Substitutions in a nanobody against a Bryobacterales DUF433 protein

The target was a DUF433 domain-containing protein from Bryobacterales.

Target sequence: MASEHVEQREGVYYLPGTRVSLDSIVYAFREGCSPESIREDFEGLTLARVYGAIAFYLDHQADIDAYLAQRKERWAELERQGTSASPDLQARLERARGSVPFPR

Starting nanobody, numbered sequentially rather than by an antibody scheme: QVQLQESGGGLVQPGGSLRLSCAASGFRFSLHDMSWVRQAPEKGLEWVSTINNFEGSTYYKDSVKGRFTVSRDNAKNTLYLQMNSLKPEDAAQYYCAREDMTRESYTDIDFDLRGQGTQVTVSS

Predicted complex (target, then binder):
Amino acid sequence: MASEHVEQREGVYYLPGTRVSLDSIVYAFREGCSPESIREDFEGLTLARVYGAIAFYLDHQADIDAYLAQRKERWAELERQGTSASPDLQARLERARGSVPFPR
Amino acid sequence: QVQLQESGGGLVQPGGSLRLSCAASGFRFSLHDMSWVRQAPEKGLEWVSTINNFEGSTYYKDSVKGRFTVSRDNAKNTLYLQMNSLKPEDAAQYYCAREDMTRESYTDIDFDLRGQGTQVTVSS
Repeated sequence: MASEHVEQREGVYYLPGTRVSLDSIVYAFREGCSPESIREDFEGLTLARVYGAIAFYLDHQADIDAYLAQRKERWAELERQGTSASPDLQARLERARGSVPFPR
Repeated sequence: QVQLQESGGGLVQPGGSLRLSCAASGFRFSLHDMSWVRQAPEKGLEWVSTINNFEGSTYYKDSVKGRFTVSRDNAKNTLYLQMNSLKPEDAAQYYCAREDMTRESYTDIDFDLRGQGTQVTVSS
């Protein structure tokens, strides 16, 4: 399912151009956090994008609830195995972080 | 006040174990990927491990895979690093760091908050 408010990368829904997962927004929303409160944790993210992600969730609630349950179960299995779910991403992270100074 | 505070460092023998903790306050910890980085004397910062904010996927530098385990407890706003089979080359100041989630890619300039660090010393 496609929307201007979410994009899917490697089977995971994100707010476009970010690492802010739909999962993070939805779980905070379910806990009763306001969109304004959620937005305060992400400098550079507009309030409209947070509301858009929530609207997307509410419009696709059954599908997204199932997606979230499957992701939770998948990660529990990988944790038991002690391996990363994305070995290629692991290699990219290692190259990117191995020699660059810690930001100030 | 937005803060990260590391603890649990100390002196350990080679082959020993330590568990580092990082207490977060002043922000919604559960919304952020978190990382451990370390710095040995006269060396640059070295990435050690990253943990995803939601599903808990974990990533490790090759030299620590199988020996270190990163974990988090979102209810306690705490990040952990279990370090087993410690080697002299693991001796360093260890920092926890908050990832900048508004960037699509993991890069070493995406950290937007870090703690003061905790020292790990491995006596040979």

All structures and binding outcomes here were computed, and none was measured.

Round 1, I109P+F111Y, was worth a look because it improved predicted binding. In CDR3, Tyr111 traded a contact with target Pro103 for packing against Arg97 and Phe102, and it hydrogen-bonded to Arg97, plausibly through its new hydroxyl. Binder position 109 moved from target Val100 to Arg97 as well. Either substitution could have helped, and both were carried into the parent, the best design so far.

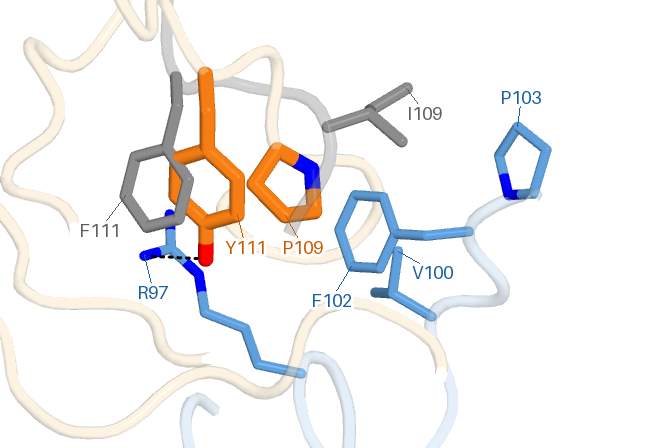
F111Y and I109P near target Arg97, Val100, Phe102 and Pro103, with old side chains gray, new ones orange and target residues blue. The close-ups each come from a single predicted structure, whose polar contacts are dashed; the description keeps to bonds found in a majority of the models.

With Y59Q+Y106Q in round 2, predicted binding weakened. Both binder tyrosines had rested against target Leu89 and Leu93, a hydrophobic surface that glutamine would probably cover less well. The variant could not be placed reliably on the target, so its new contacts were unknown.

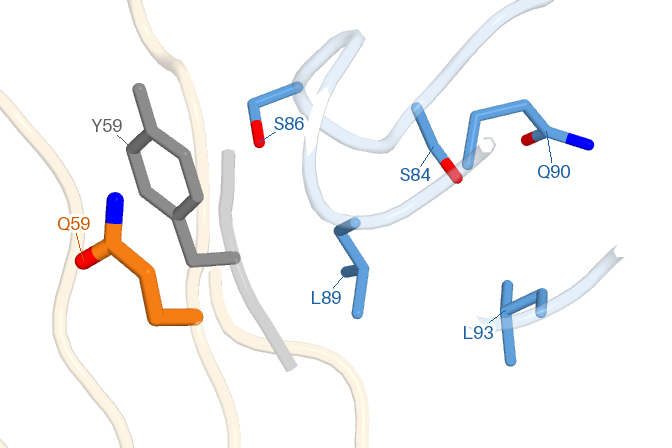
Y59Q beside target Leu89, Gln90 and Leu93.

In round 3, L31I+S105G likely made the nanobody a looser binder than the parent, as modelled. Ile31 kept target Asp41 and Phe42 but lost Ser24, which also lost its hydrogen bond from binder Asn53. Position 105 only grazed target Arg19 before and after, so the disturbance around Ser24 seemed the likelier cause.

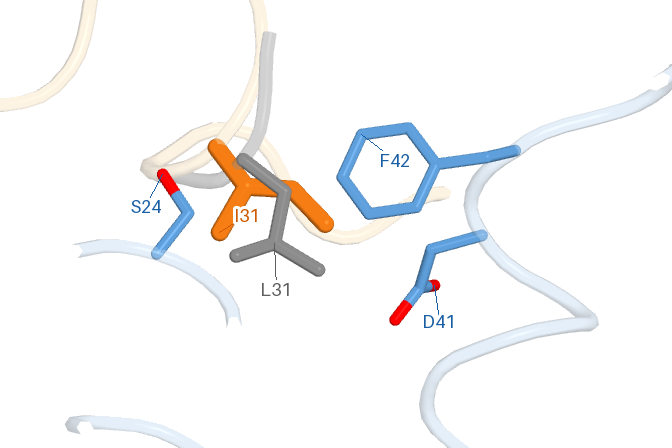
L31I with target Ser24, Asp41 and Phe42.

Round 4, E55G+E104L, deserved a look because it left predicted binding about the same. Gly55 gave up a salt bridge to target Arg71 and packing against Trp75. Leu104 gave up a salt bridge to target Arg9 and a backbone hydrogen bond to Gly17. Relief of repulsion from target Glu7, plus new packing elsewhere, may have compensated. The parent stayed.

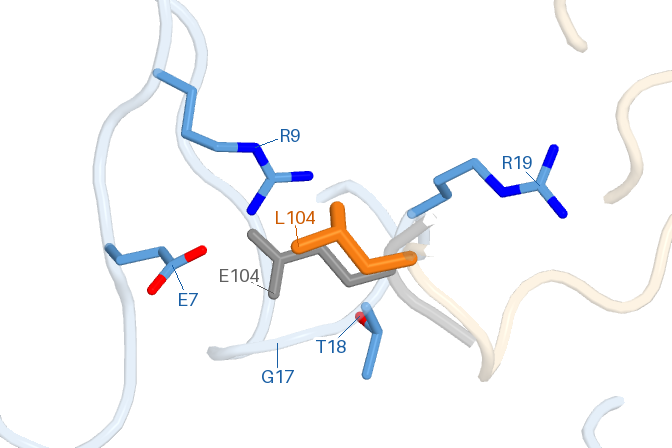
E104L among target Glu7, Arg9, Gly17 and Thr18.

With T102N+Y106I in round 5, computed binding held steady. Asn102 exchanged packing against target Phe42 for a hydrogen bond to the Glu43 backbone. Ile106 lost target Leu89 but kept Arg19 and Leu93, and its backbone bonded to Arg97. Isoleucine apparently could do part of the tyrosine's job, though neither substitution was kept.

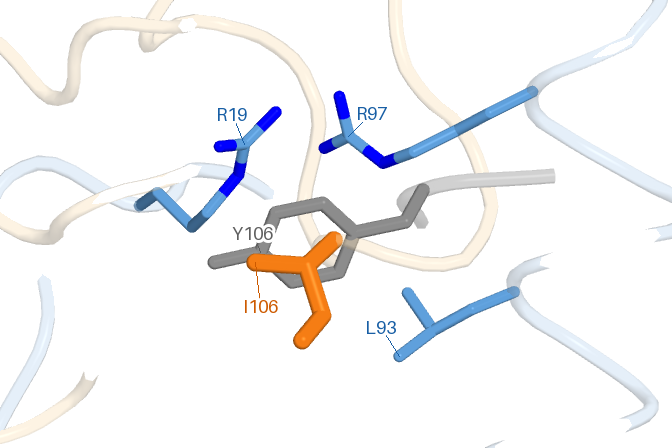
Y106I near target Arg19, Leu93 and Arg97, with the old binder overlaid on the new pose.

In round 6, S57G+E104P likely made the binder neither tighter nor looser in the prediction, and the parent stood. Gly57 only brushed target Trp75, where serine had packed. Pro104 still touched target Gly17 but shed both the attraction to Arg9 and the repulsion from Glu7, again suggesting that the glutamate offered little net benefit.

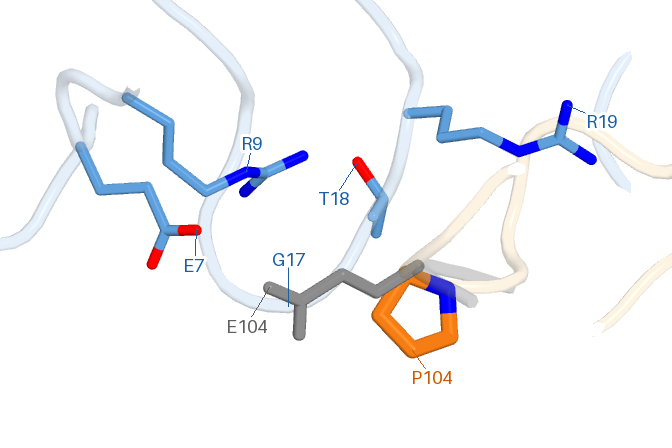
E104P beside target Glu7, Arg9 and Gly17.

Round 7, G56L+M101S, merited attention because it impaired predicted binding. Leu56 found no stable partner. Ser101 made backbone hydrogen bonds to target Arg19 and Val20 but lacked methionine's contact with Phe42. That missing hydrophobic contact may have mattered, although binder Glu104 also lost its salt bridge.

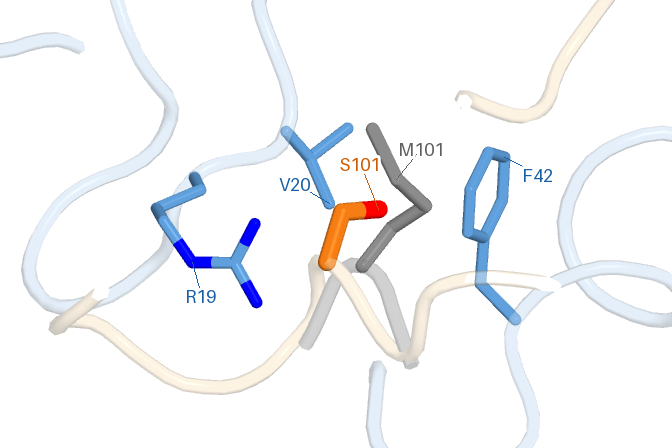
M101S with target Arg19, Val20 and Phe42.

With S57K+Y111S in round 8, modelled binding weakened. Neither new side chain held on to the target: position 57 left target Trp75, and position 111 left target Arg97 and Phe102. The binder's framework residues Leu45 and Trp47 lost contacts there too, so the aromatic ring at 111 may have supported a wider patch.

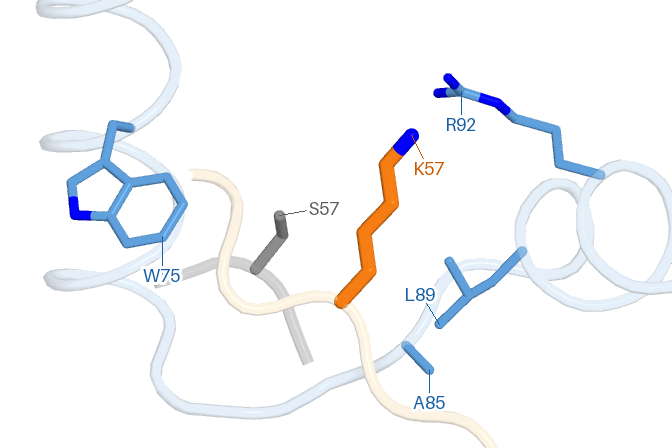
S57K near target Trp75, Ala85, Leu89 and Arg92.

In round 9, Y59H+P109I likely gave a tighter binder than the parent, by prediction. His59 kept target Leu89, Gln90 and Leu93 and added Ala85 and Ser86, while binder Thr58 gained a backbone hydrogen bond to target Ser84. The restored Ile109 had no steady contact, which pointed toward CDR2 without isolating it. This variant became the parent.

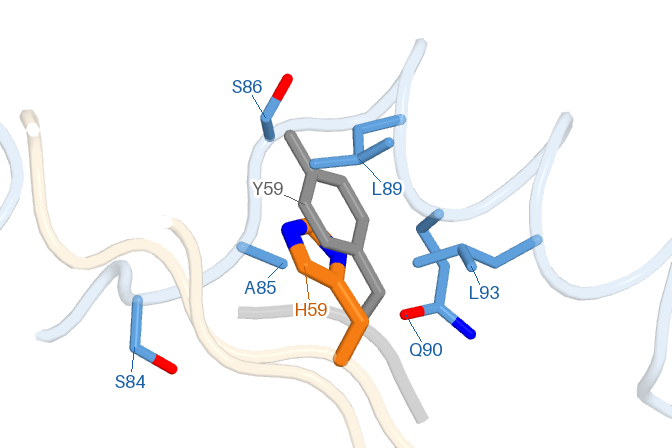
Y59H against target Ser84, Ala85, Ser86, Leu89, Gln90 and Leu93.

Round 10, Y106V+I109L, was worth examining because it sharply impaired predicted binding. Val106 picked up target Ala96 but lost Leu89 and a backbone hydrogen bond to Arg97, while position 109 remained unengaged. The bond from binder Thr58 to target Ser84 also disappeared. Valine may have been too small, though the contacts only partly explained why isoleucine had fared so much better.

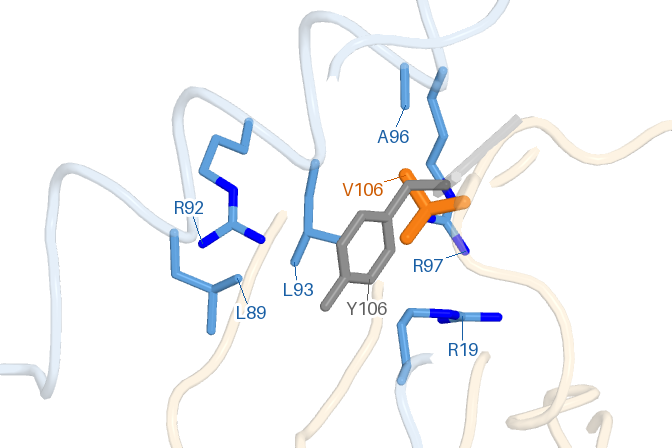
Y106V among target Arg19, Leu89, Leu93, Ala96 and Arg97.

With S57E+T102S in round 11, computed binding weakened greatly. Glu57 still touched target Trp75 and Ala85, but neighbouring binder Thr58 lost its backbone bond. Ser102, lacking threonine's methyl group, kept target Gly44 and lost Phe42. Since losing that contact had been tolerated in round 5, the larger, charged residue at 57 was the stronger suspect.

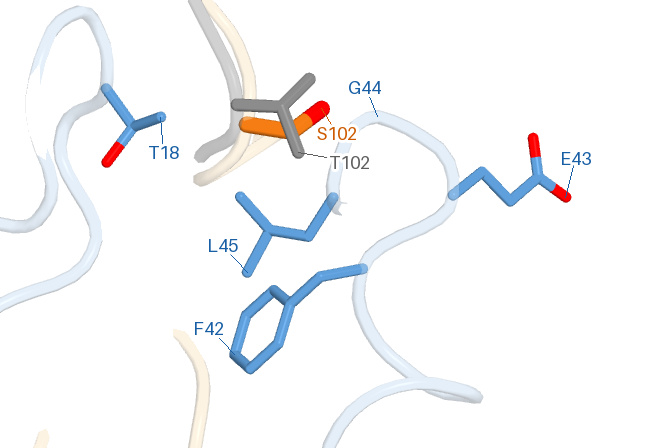
T102S beside target Phe42, Glu43 and Gly44.

In round 12, F54V+H59Y likely tightened binding relative to the parent, as modelled. Val54 kept target Asp23 and Tyr27 and added Ser24, and binder His32 gained a hydrogen bond to target Asp41. The restored Tyr59 held all of histidine's target partners except Ser86. Both substitutions were carried forward, but their pairing left open which ring suited position 59 better.

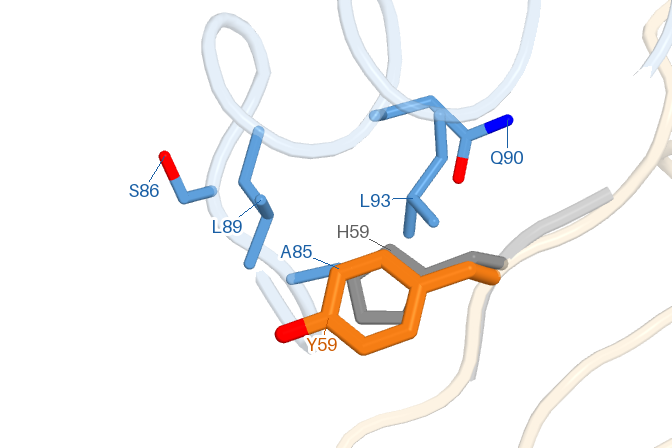
H59Y with target Ala85, Ser86, Leu89, Gln90 and Leu93.

Round 13, Y106E+D108W, deserved attention because it reduced predicted binding. Glu106 lost the tyrosine's packing against target Arg19, Leu89, Leu93 and Arg97, and formed no salt bridge with either arginine. Trp108 reached target Ser99 and Pro101, where aspartate had only skimmed Phe102, but this apparently could not make up the loss.

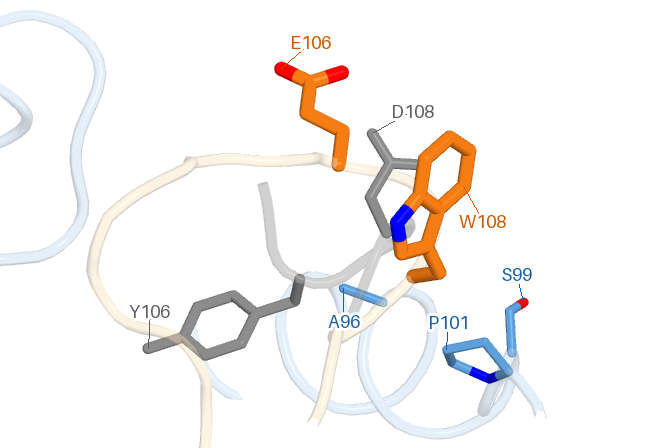
Y106E and D108W near target Ala96, Ser99 and Pro101, with the old binder overlaid on the new pose.

With F27Y+N53S+E99D in round 14, predicted binding fell steeply. Binder Glu99 had bridged target Arg19 and Arg97, whereas the shorter aspartate reached only Arg19. Ser53 lost asparagine's hydrogen bond to target Ser24, and position 27 stayed marginal at target Asp41. Shortening two polar side chains was a plausible cause, but the pose also shifted, making blame hard to assign.

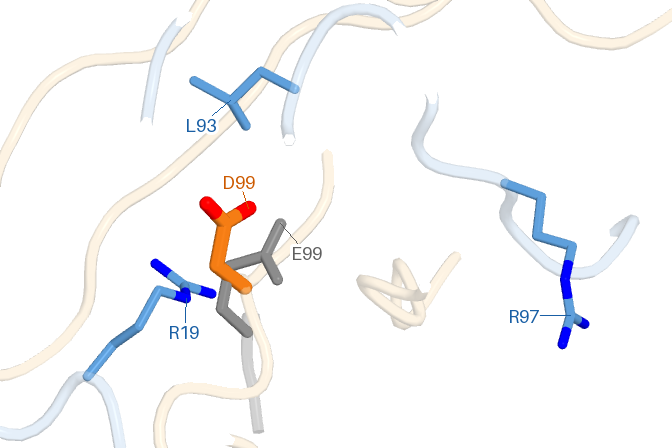
E99D with target Arg19, Leu93 and Arg97.

In round 15, R28A+S57D likely produced a far looser binder than the parent, by prediction. Ala28 kept the backbone bond to target Asp41 but lost Cys33 and the hydrogen bond to Ser37. Asp57 stayed against target Trp75, while binder Glu55 now sat near the like-charged target Asp23. Lost bonding and added repulsion may both have contributed.

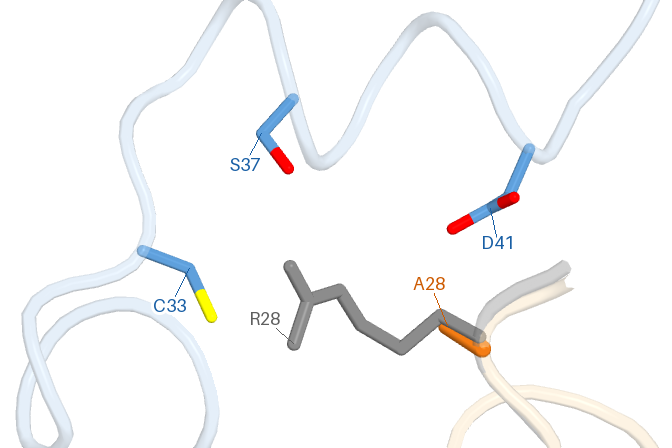
R28A beside target Cys33, Ser37 and Asp41.

Round 16, R28H+S105D+I109V, was worth a look because it strengthened computed binding. His28 left target Cys33 but packed against and hydrogen-bonded to both Ser37 and Asp41. Asp105 formed a salt bridge with target Arg92, where serine had lacked a partner, and Val109 dropped isoleucine's contact with target Arg97. The new polar contacts were the probable gain, and all three substitutions entered the parent.

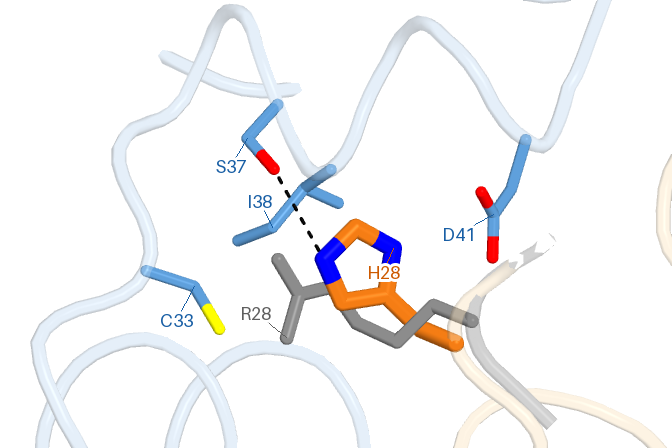
R28H with target Cys33, Ser37, Ile38 and Asp41.

With S35D+S57N+E99W in round 17, modelled binding weakened severely. Trp99 packed against target Arg19 and Leu93 but forfeited the salt bridges to Arg19 and Arg97, suggesting that bulk could not replace charge. Asp35 made no steady contact, and although Asn57 kept target Trp75, binder Thr58 and Tyr59 lost their hydrogen bonds to the target backbone.

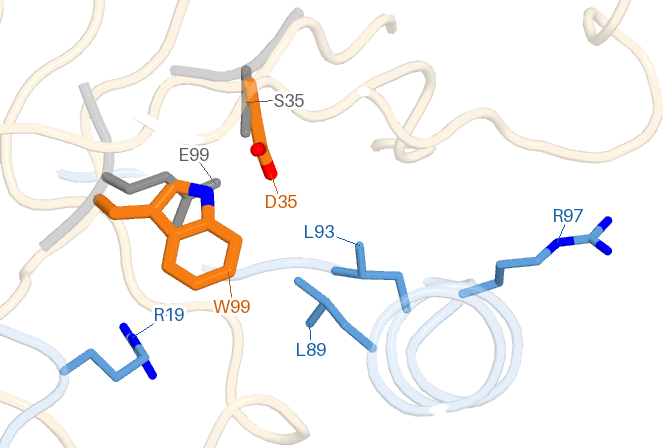
E99W and S35D near target Arg19, Leu89, Leu93 and Arg97.

In round 18, V54K+D110Y likely made the binder much looser than the parent, as computed. Lys54 touched target Tyr27 instead of Asp23, forming no salt bridge despite its charge. Tyr110 only grazed target Ser99 and removed a negative charge from the vicinity of target Arg19 and Arg97. The pose shifted and binder Glu55 lost its salt bridge, which either substitution might have caused.

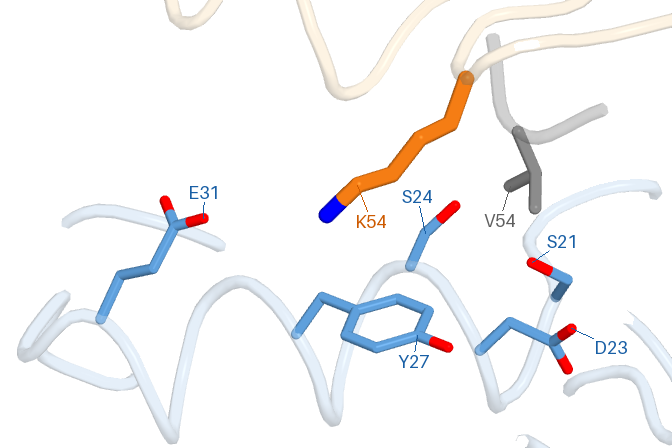
V54K among target Asp23, Ser24 and Tyr27.

Round 19, S57V+M101L, merited a look because it greatly impaired predicted binding. Leu101 packed against target Arg19 and Val20 but lost Phe42, as serine had, along with the backbone bond to Val20. Val57 kept target Trp75, yet binder Thr58 and Tyr59 again lost their hydrogen bonds. Branched side chains may have fitted poorly at either site.

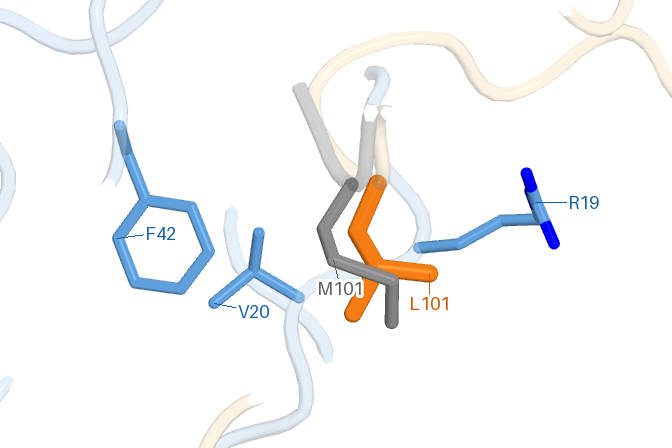
M101L with target Arg19, Val20 and Phe42.

The best design overall came from round 16 and differed from the start by R28H+F54V+S105D+I109V+F111Y. Its interface was confidently modelled, and it was predicted to bind far better than the starting nanobody.

Final sequence: QVQLQESGGGLVQPGGSLRLSCAASGFHFSLHDMSWVRQAPEKGLEWVSTINNVEGSTYYKDSVKGRFTVSRDNAKNTLYLQMNSLKPEDAAQYYCAREDMTREDYTDVDYDLRGQGTQVTVSS

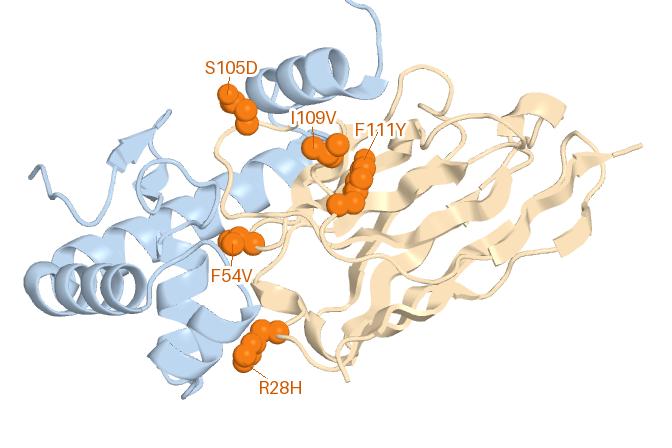
The whole final complex, with the target pale blue, the binder pale orange and side chains that differ from the start as orange spheres.

As for what this target wants, every round combined substitutions, so the preferences at single positions remain inferences. In CDR3, the predictions favored Glu99, with the charge and length to bridge target Arg19 and Arg97, and Met101, which reached target Phe42. They favored a large hydrophobic residue at 106 against target Leu93, with tyrosine retained and isoleucine tolerated. Tyr111 and an aspartate at 105 facing target Arg92 both arrived in improved designs.

In CDR1 and CDR2, the predictions favored hydrogen bonding from His28 to target Ser37 and Asp41, Leu31 and Asn53 at target Ser24, and a compact Val54 beside target Asp23. They also favored a ring at 59 over target Leu89 and Leu93, and a small residue at 57, next to the backbone bond from binder Thr58 to target Ser84.

Binder positions 55 and 104 appeared tolerant despite their salt bridges, and 109 showed no clear preference. The predictions argued against shortening or neutralizing Glu99, replacing Met101 with serine or leucine, making 106 small or polar, and enlarging Ser57, since every variant with one of those changes fared worse than its parent.